# Substitutions in a minibinder against a bacterial thioesterase

Thioesterase target: MMVQASDLASALPISTEDSFPEVFATSRMIALMELAAARAMKKTLNADQLSVGVGVDIKHMAATPKGKEVWAVATFTGMEGKLYMFTIEAFDEAGKIGEGRHSRAIVATERLLAGANKRFGK

Starting 90-residue minibinder: SAAALRGLTVMVFPRASVIQMIRRIREANPGISDEELRRRLEETVREKFEQVARERGEDPEEALRNFEAESVDLDNPSEITVEVTNIPAN

Backbone model:
């Protein structure tokens, strides 16, 4: 069985038995924050490299209704060993809605995929 | 290397937010030209970054010094990425 693109999206459940408020999802805020950090990493990546997220530690401090603008900010703060460290923040039109720390590692794309497959005997 | 990231801040507006910004500008300005729409969109993005700078206790004028925003296809918008580098003078 293969992991599908839908399995990587943290979209909310479809079942009527799952109830979530009509506000910006924490999982979507984290994805946006990670995207900001990943884009910053592009300045240090070679053509055969990507960055991958290692750690995420955030708080989601305010709820944002549907239809409001949101954005994320990543700021590089230095290295911890081989990890690239970031402060990550999210905002809506009323101010900051989330903040935390994020760490990323550089990987060779081919080597990452090979290592992932090896865990499953491939 | 880590040196390439010194002082780097990246801000990302997701596609849904960009679509909404464009929609609001067009609704407020019926018949607006694409050139003027791009200018107003850039101004909106700058204002959001100024909000971030103020909430961080930074001088907004200083924070905008190296402001760079991607342009978008107004008919099929992407997300917007802003990069700012605040590297102290040697």
């Amino acid at each position: 069985m293969m992991v599908q693109a839908s399995d990587l999206a943290s979209a909310l459940p479809i079942s009527t038995e799952d109830s979530f408020p009509e506000v910006f999802a924490t999982s979507r805020m984290i994805a946006l924050m990670e995207l900001a950090a990943a884009r910053a990493m592009k300045k240090t990546l070679n053509a055969d490299q990507l960055s991958v997220g290692v750690g995420v530690d955030i708080k989601h401090m305010a709820a944002t209704p549907k239809g409001k603008e949101v954005w994320a900010v990543a700021t590089f703060t230095g290295m911890e060993g081989k990890l690239y460290m970031f402060t990550i923040e999210a905002f809506d039109e009323a101010g900051k809605i989330g903040e935390g720390r994020h760490s990323r590692a550089i990987v060779a794309t081919e080597r990452l995929l090979a290592g992932a497959n090896k865990r499953f005997g491939k | 290397s880590a040196a390439a990231l010194r002082g780097l801040t990246v801000m990302v507006f997701p596609r849904a937010s960009v679509i909404q910004m464009i929609r609001r500008i067009r609704e407020a300005n019926p018949g607006i030209s694409d050139e003027e729409l791009r200018r107003r969109l850039e101004e909106t993005v700058r204002e959001k970054f100024e909000q971030v700078a103020r909430e961080r206790g930074e001088d907004p004028e200083e924070a905008l010094r190296n402001f760079e925003a991607e342009s978008v296809d107004l008919d099929n918008p992407s997300e917007i990425t802003v990069e700012v580098t605040n590297i102290p003078a040697n």

The binder's first strand paired with target residues Ala72, Ala74 and Phe76 through backbone hydrogen bonds, while its side chains met the target helix bearing Ala36 and Ala40. Two binder helices covered the target's Glu69, Trp71 and Phe91.

All structures and binding outcomes here came from computation, not experiment. Each variant was made from, and compared with, the best design so far, called the incumbent.

## L5Y and E55M

Together, L5Y and E55M were predicted to impair binding severely. Binder Leu5 had rested against target Phe76 and Tyr84, and binder Glu55 had hydrogen-bonded to the backbone of target Lys96. The variant could not be placed reliably, leaving its contacts unknown.

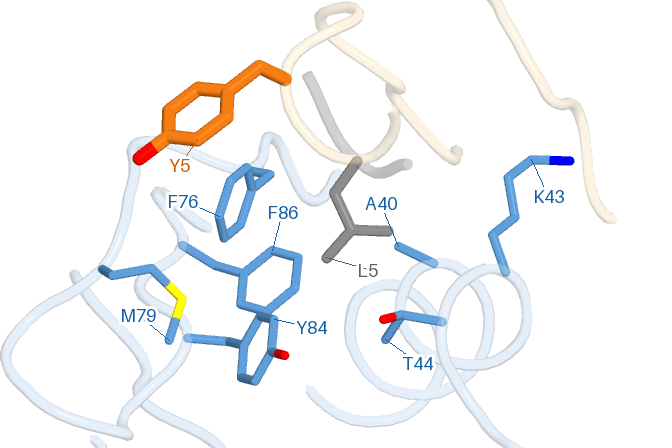
L5Y laid onto the earlier design's pose, with the old side chain gray, the new one orange, and target residues including Phe76 and Tyr84 blue. The close-ups each come from a single predicted structure, whose polar contacts are dashed; the text counts only contacts that most of the models share.

## S1Q and R6H

The prediction for S1Q with R6H was impaired binding. Binder residue 1 exchanged a backbone hydrogen bond to target Thr44 for a hydrogen bond to Tyr84, while residue 6 still only grazed target Phe76. The exchange may have been unfavorable, but neither substitution was tested alone.

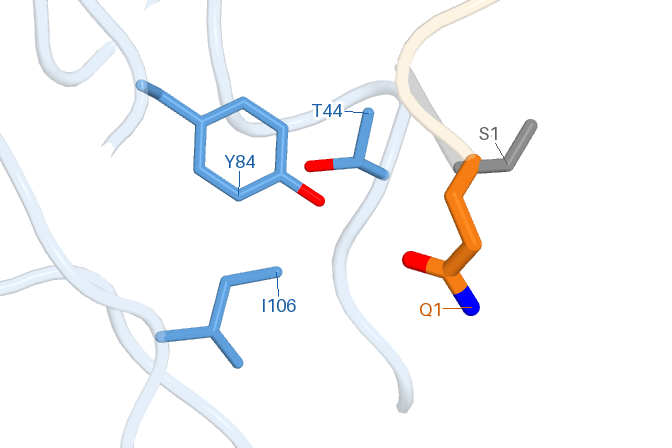
S1Q beside target Thr44 and Tyr84.

## T81A

T81A left predicted binding essentially unchanged. In the binder's third strand, alanine kept threonine's packing against target Arg39 but lacked its hydrogen-bonding hydroxyl. Binder Arg24 also lost its salt bridge to target Glu93, so both links appeared dispensable.

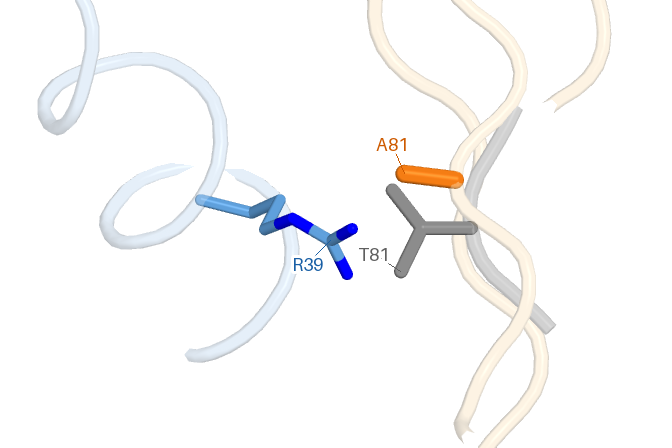
T81A beside target Arg39.

## A2V and L5F

Combining A2V with L5F greatly impaired predicted binding. These binder loop positions had touched target Met79, Phe76 and Tyr84, and no dependable arrangement emerged afterward. The larger side chains may have crowded the site.

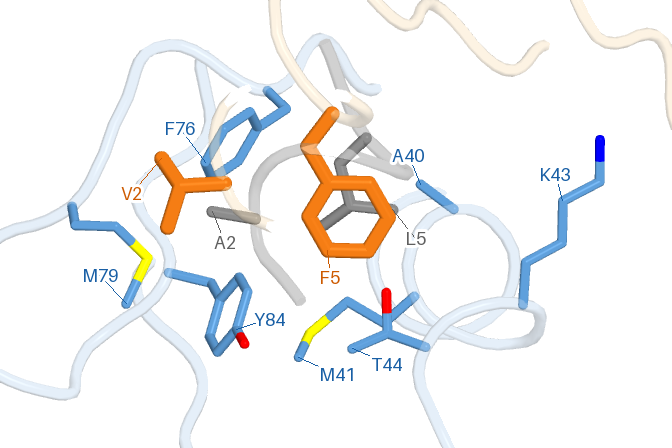
L5F and A2V near target Phe76, Met79 and Tyr84.

## E55L

E55L was predicted to impair binding. In the binder's second helix, leucine retained contact with target Phe91 but lost Gly95 and the hydrogen bond to the Lys96 backbone. Binder Gln51 also disengaged from target Trp71 and Asp92, suggesting that part of the cost lay in disturbing a neighbor.

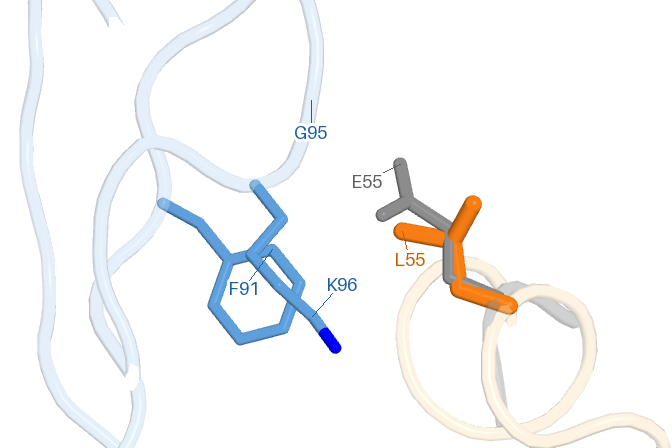
E55L with target Phe91, Gly95 and Lys96.

## T9P

Predicted binding was sharply impaired by T9P. Binder Thr9 had hydrogen-bonded to target Thr75 from within the paired strand. The variant's placement was uncertain, but proline, which lacks an amide hydrogen and restricts the backbone, plausibly distorted that strand.

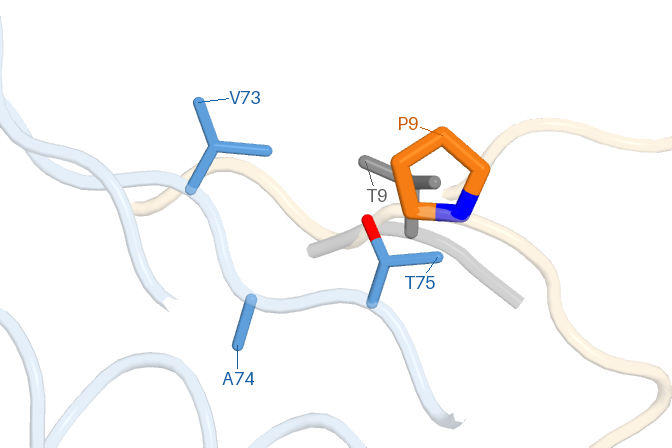
T9P opposite target Val73, Ala74 and Thr75.

## V12Q and K48E

V12Q with K48E was predicted to impair binding greatly, and yielded no trustworthy complex. Binder Val12 had occupied a nonpolar patch of target Leu32, Leu35 and Ala36, while binder Lys48 had formed a salt bridge with target Glu69. Burying a polar amide, bringing negative charges together, or both could explain the loss.

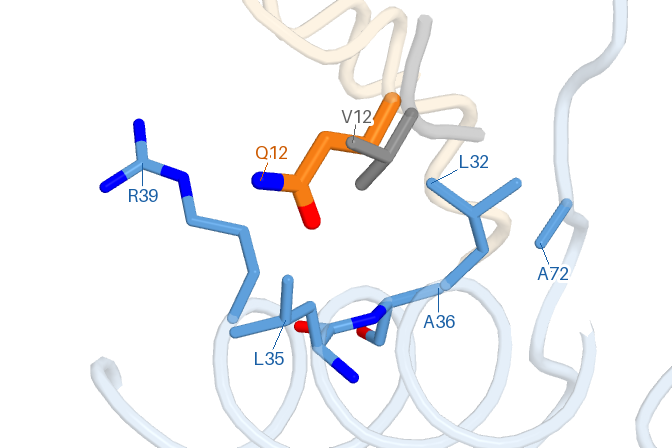
V12Q among target Leu32, Leu35 and Ala36.

## R24N

R24N impaired predicted binding. From the binder's first helix, arginine had formed salt bridges with target Glu69 and Glu93. Short, neutral asparagine could replace neither, a likely cause, although its own contacts remained unresolved.

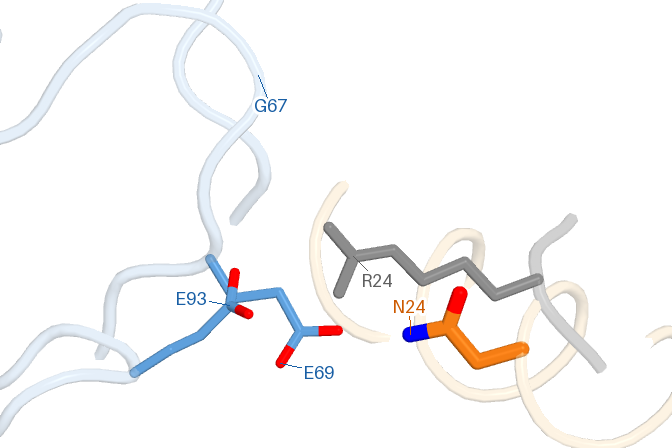
R24N near target Glu69 and Glu93.

## L5Y

Alone, L5Y was predicted to impair binding severely, so this substitution sufficed for a large loss without E55M. Again no reliable complex emerged. The space beside target Phe76 and Tyr84 probably suited leucine better than a larger, hydroxyl-bearing ring.

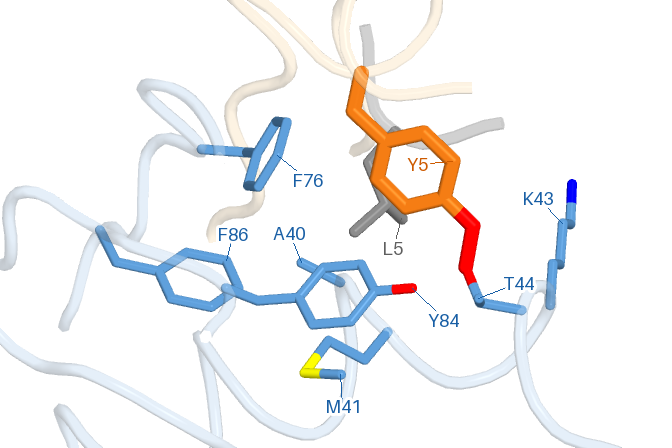
L5Y near target Lys43, Phe76 and Tyr84.

## V12I

V12I made little difference to predicted binding. The binder strand kept its backbone bond to target Ala72, while the side chain left Leu32 and reached Arg39 and Ala72. An extra nonpolar carbon seemed tolerable, but the starting design remained the incumbent.

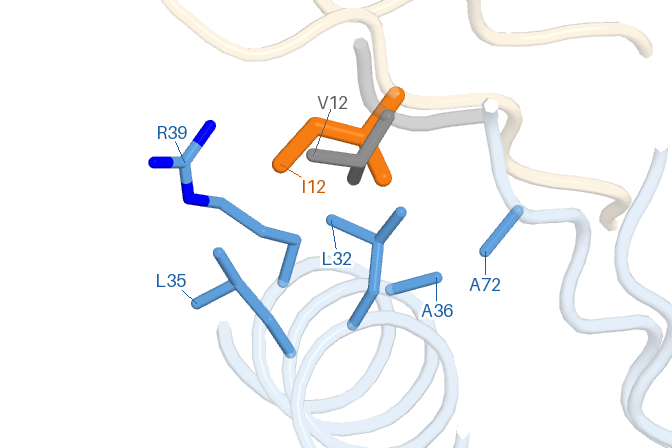
V12I among target Leu32, Arg39 and Ala72.

## F13I

F13I was predicted to improve binding and was carried forward. Phenylalanine, ending the binder's first strand, had leaned on target Trp71; isoleucine only brushed Trp71 and Met1. Binder Ala16, however, gained contact with target Met2. The smaller side chain may have let the target's amino terminus settle closer, since its own contacts did not explain the gain.

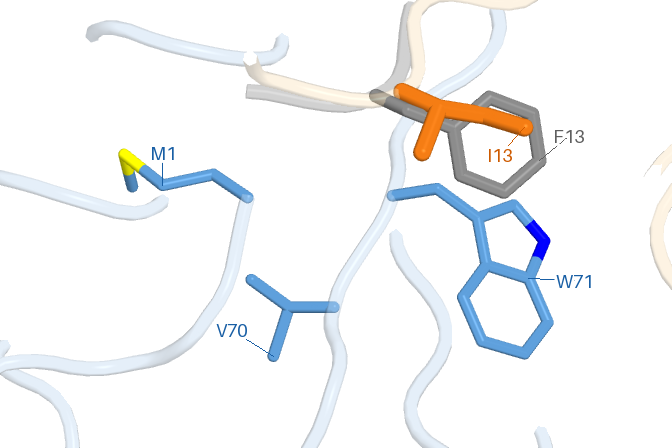
F13I beside target Met1 and Trp71.

## L5I and K48L

Against the new incumbent, L5I with K48L impaired predicted binding. Binder Ile5 added contacts with target Lys43 and Thr44, but binder Ser1 lost its bond to Thr44. Binder Leu48 still touched target Trp71 but could not form the salt bridge to Glu69. Either polar loss might have outweighed the added packing.

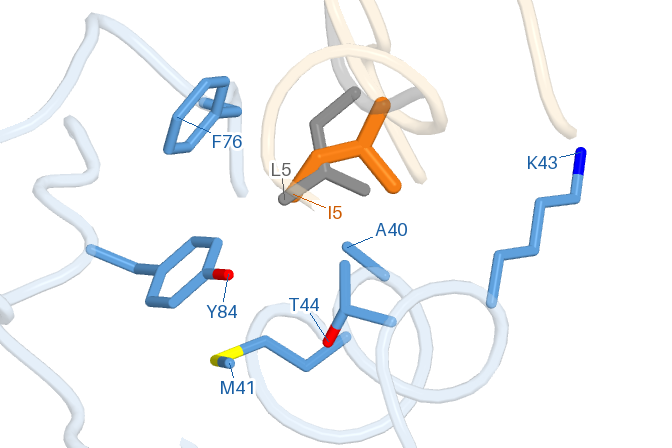
L5I near target Lys43, Thr44 and Phe76.

## A4I

With A4I, predicted binding stayed about level. In the binder's opening loop, alanine had scarcely reached target Lys43, whereas isoleucine lay against both Lys43 and Thr44. The extra contact brought no evident benefit and was not retained.

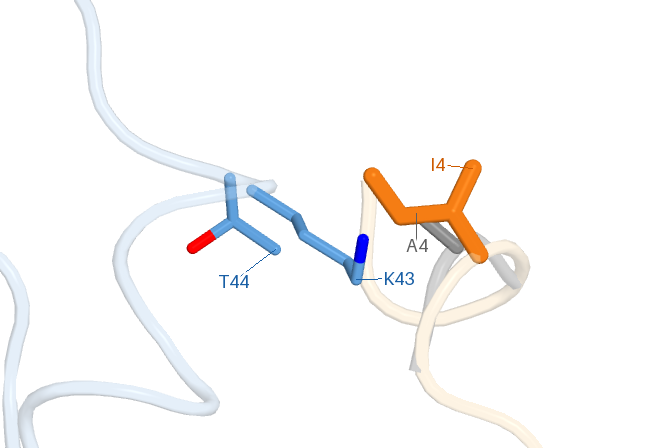
A4I beside target Lys43 and Thr44.

## S1L and L5V

S1L and L5V together were predicted to impair binding heavily. Binder residue 1 lost its hold on target Thr44, and the shorter Val5 reached target Phe76 but not Tyr84. Binder Leu8 also left target Lys43, although binder Val10 gained target Arg39. The pair apparently loosened the opening loop.

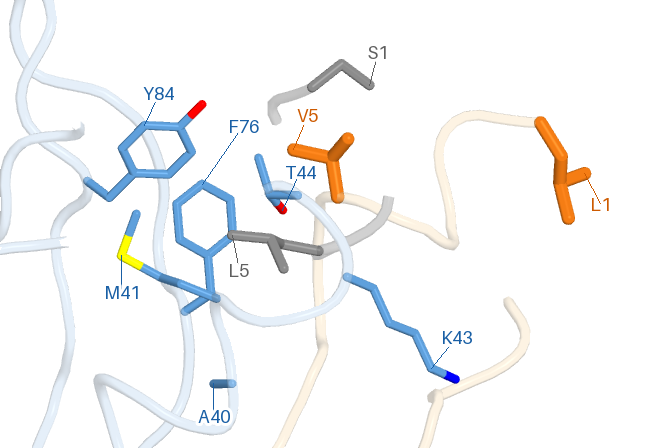
L5V and S1L near target Thr44, Phe76 and Tyr84.

## Q51M

Q51M improved predicted binding and joined F13I in the incumbent. Glutamine in the binder's second helix had contacted target Trp71; methionine kept that contact and added Phe91 and Gly95. Its flexible, nonpolar chain probably suited this aromatic surface. Elsewhere, binder Glu55 gained packing against target Lys96, and binder Pro14 lost it against target Met1.

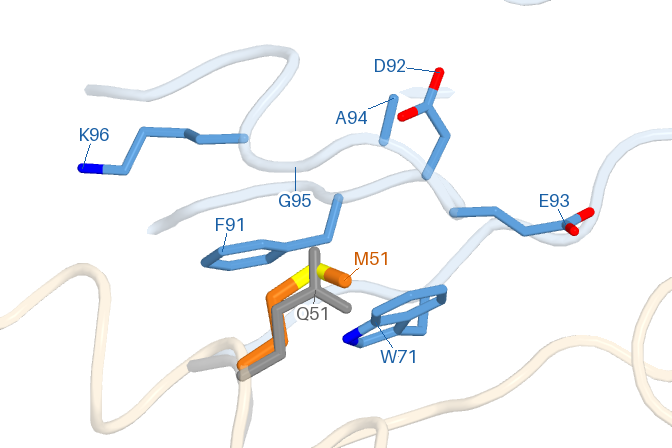
Q51M with target Trp71, Phe91 and Gly95.

## A2M and T9F

A2M with T9F strongly impaired predicted binding. Binder Ala2 had sat against target Phe76 and Met79, and phenylalanine could not reproduce binder Thr9's hydrogen bond to target Thr75. Added bulk may also have interfered, but without a credible structure the cause stayed open.

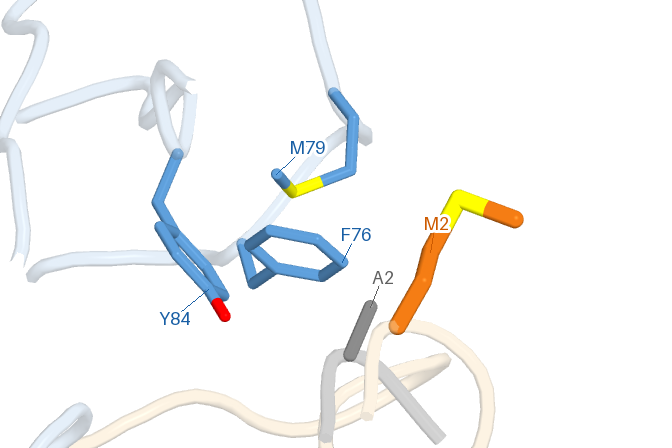
A2M near target Phe76, Met79 and Tyr84.

## Q20S and E83F

Q20S and E83F were predicted to improve binding, and both were kept. In the binder's first helix, residue 20 traded a hydrogen bond to the target's Gly67 backbone for one to Glu69, and gained contact with Met2. In the third strand, Phe83 replaced a salt bridge to target Lys43 with packing, which lysine's long hydrocarbon stem permits. Binder Ala16 reached target Gln4, while binder Arg24 lost target Glu93. Neither substitution could be credited separately.

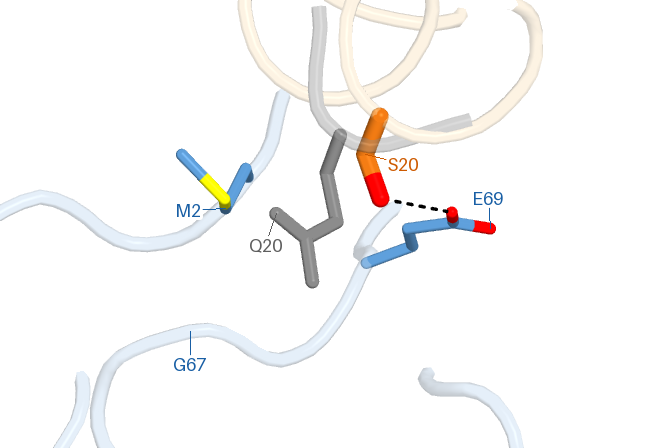
Q20S with target Met2, Gly67 and Glu69.

## E55A

E55A had no appreciable effect on predicted binding and was not adopted. Alanine kept contact with target Phe91 but lost Lys96, while binder Val12 and Arg24 regained target Leu35 and Glu93, respectively. Glutamate thus seemed unnecessary here; the earlier E55L penalty may have reflected leucine's shape or the different surrounding design.

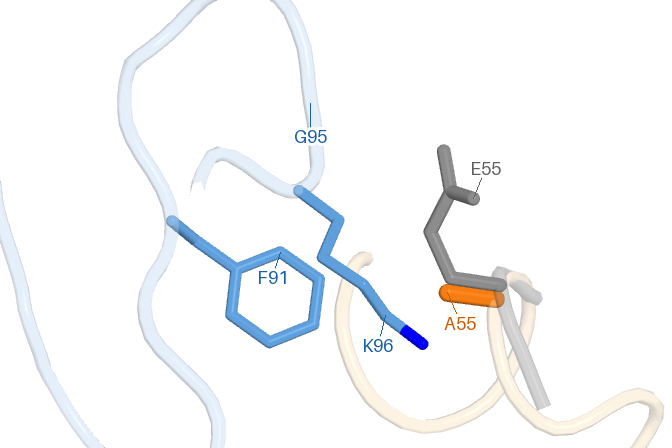
E55A with target Phe91, Gly95 and Lys96.

## The design with F13I, Q20S, Q51M and E83F

Best design overall: SAAALRGLTVMVIPRASVISMIRRIREANPGISDEELRRRLEETVREKFEMVARERGEDPEEALRNFEAESVDLDNPSEITVFVTNIPAN

Together, these substitutions were predicted to improve binding greatly over the start, and the interface was modelled with confidence.

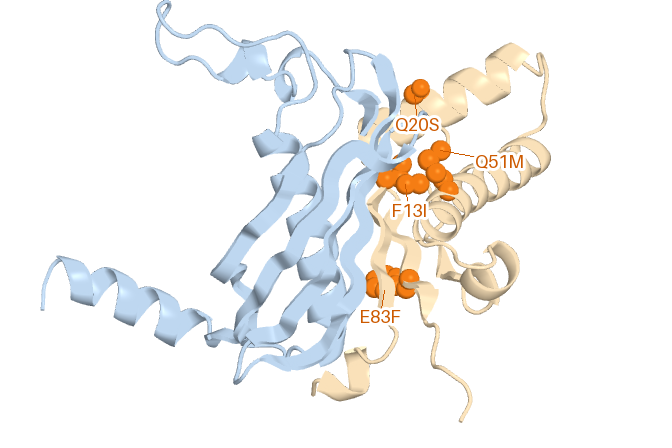
The final complex, with the target pale blue, the binder pale orange and the substituted side chains as orange spheres.

## What the target wanted from a binder

The predictions favored an intact binder strand from Leu8 to Val12, with nonpolar side chains facing the target helix, threonine at 9, and valine or isoleucine at 12. In the preceding loop, they favored keeping Ser1, Ala2 and Leu5. They also favored positive charges at binder positions 24 and 48 near target Glu69, although Lys48 was never changed alone.

Predicted gains came from isoleucine at binder position 13, methionine at 51 against target Trp71 and Phe91, and serine at 20 combined with phenylalanine at 83. Positions 55 and 81 tolerated alanine.

The clearest things to avoid were tyrosine at 5 and proline at 9, followed by asparagine at 24 and leucine at 55. Paired substitutions also cast doubt on bulk at 2, polarity at 12 and negative charge at 48.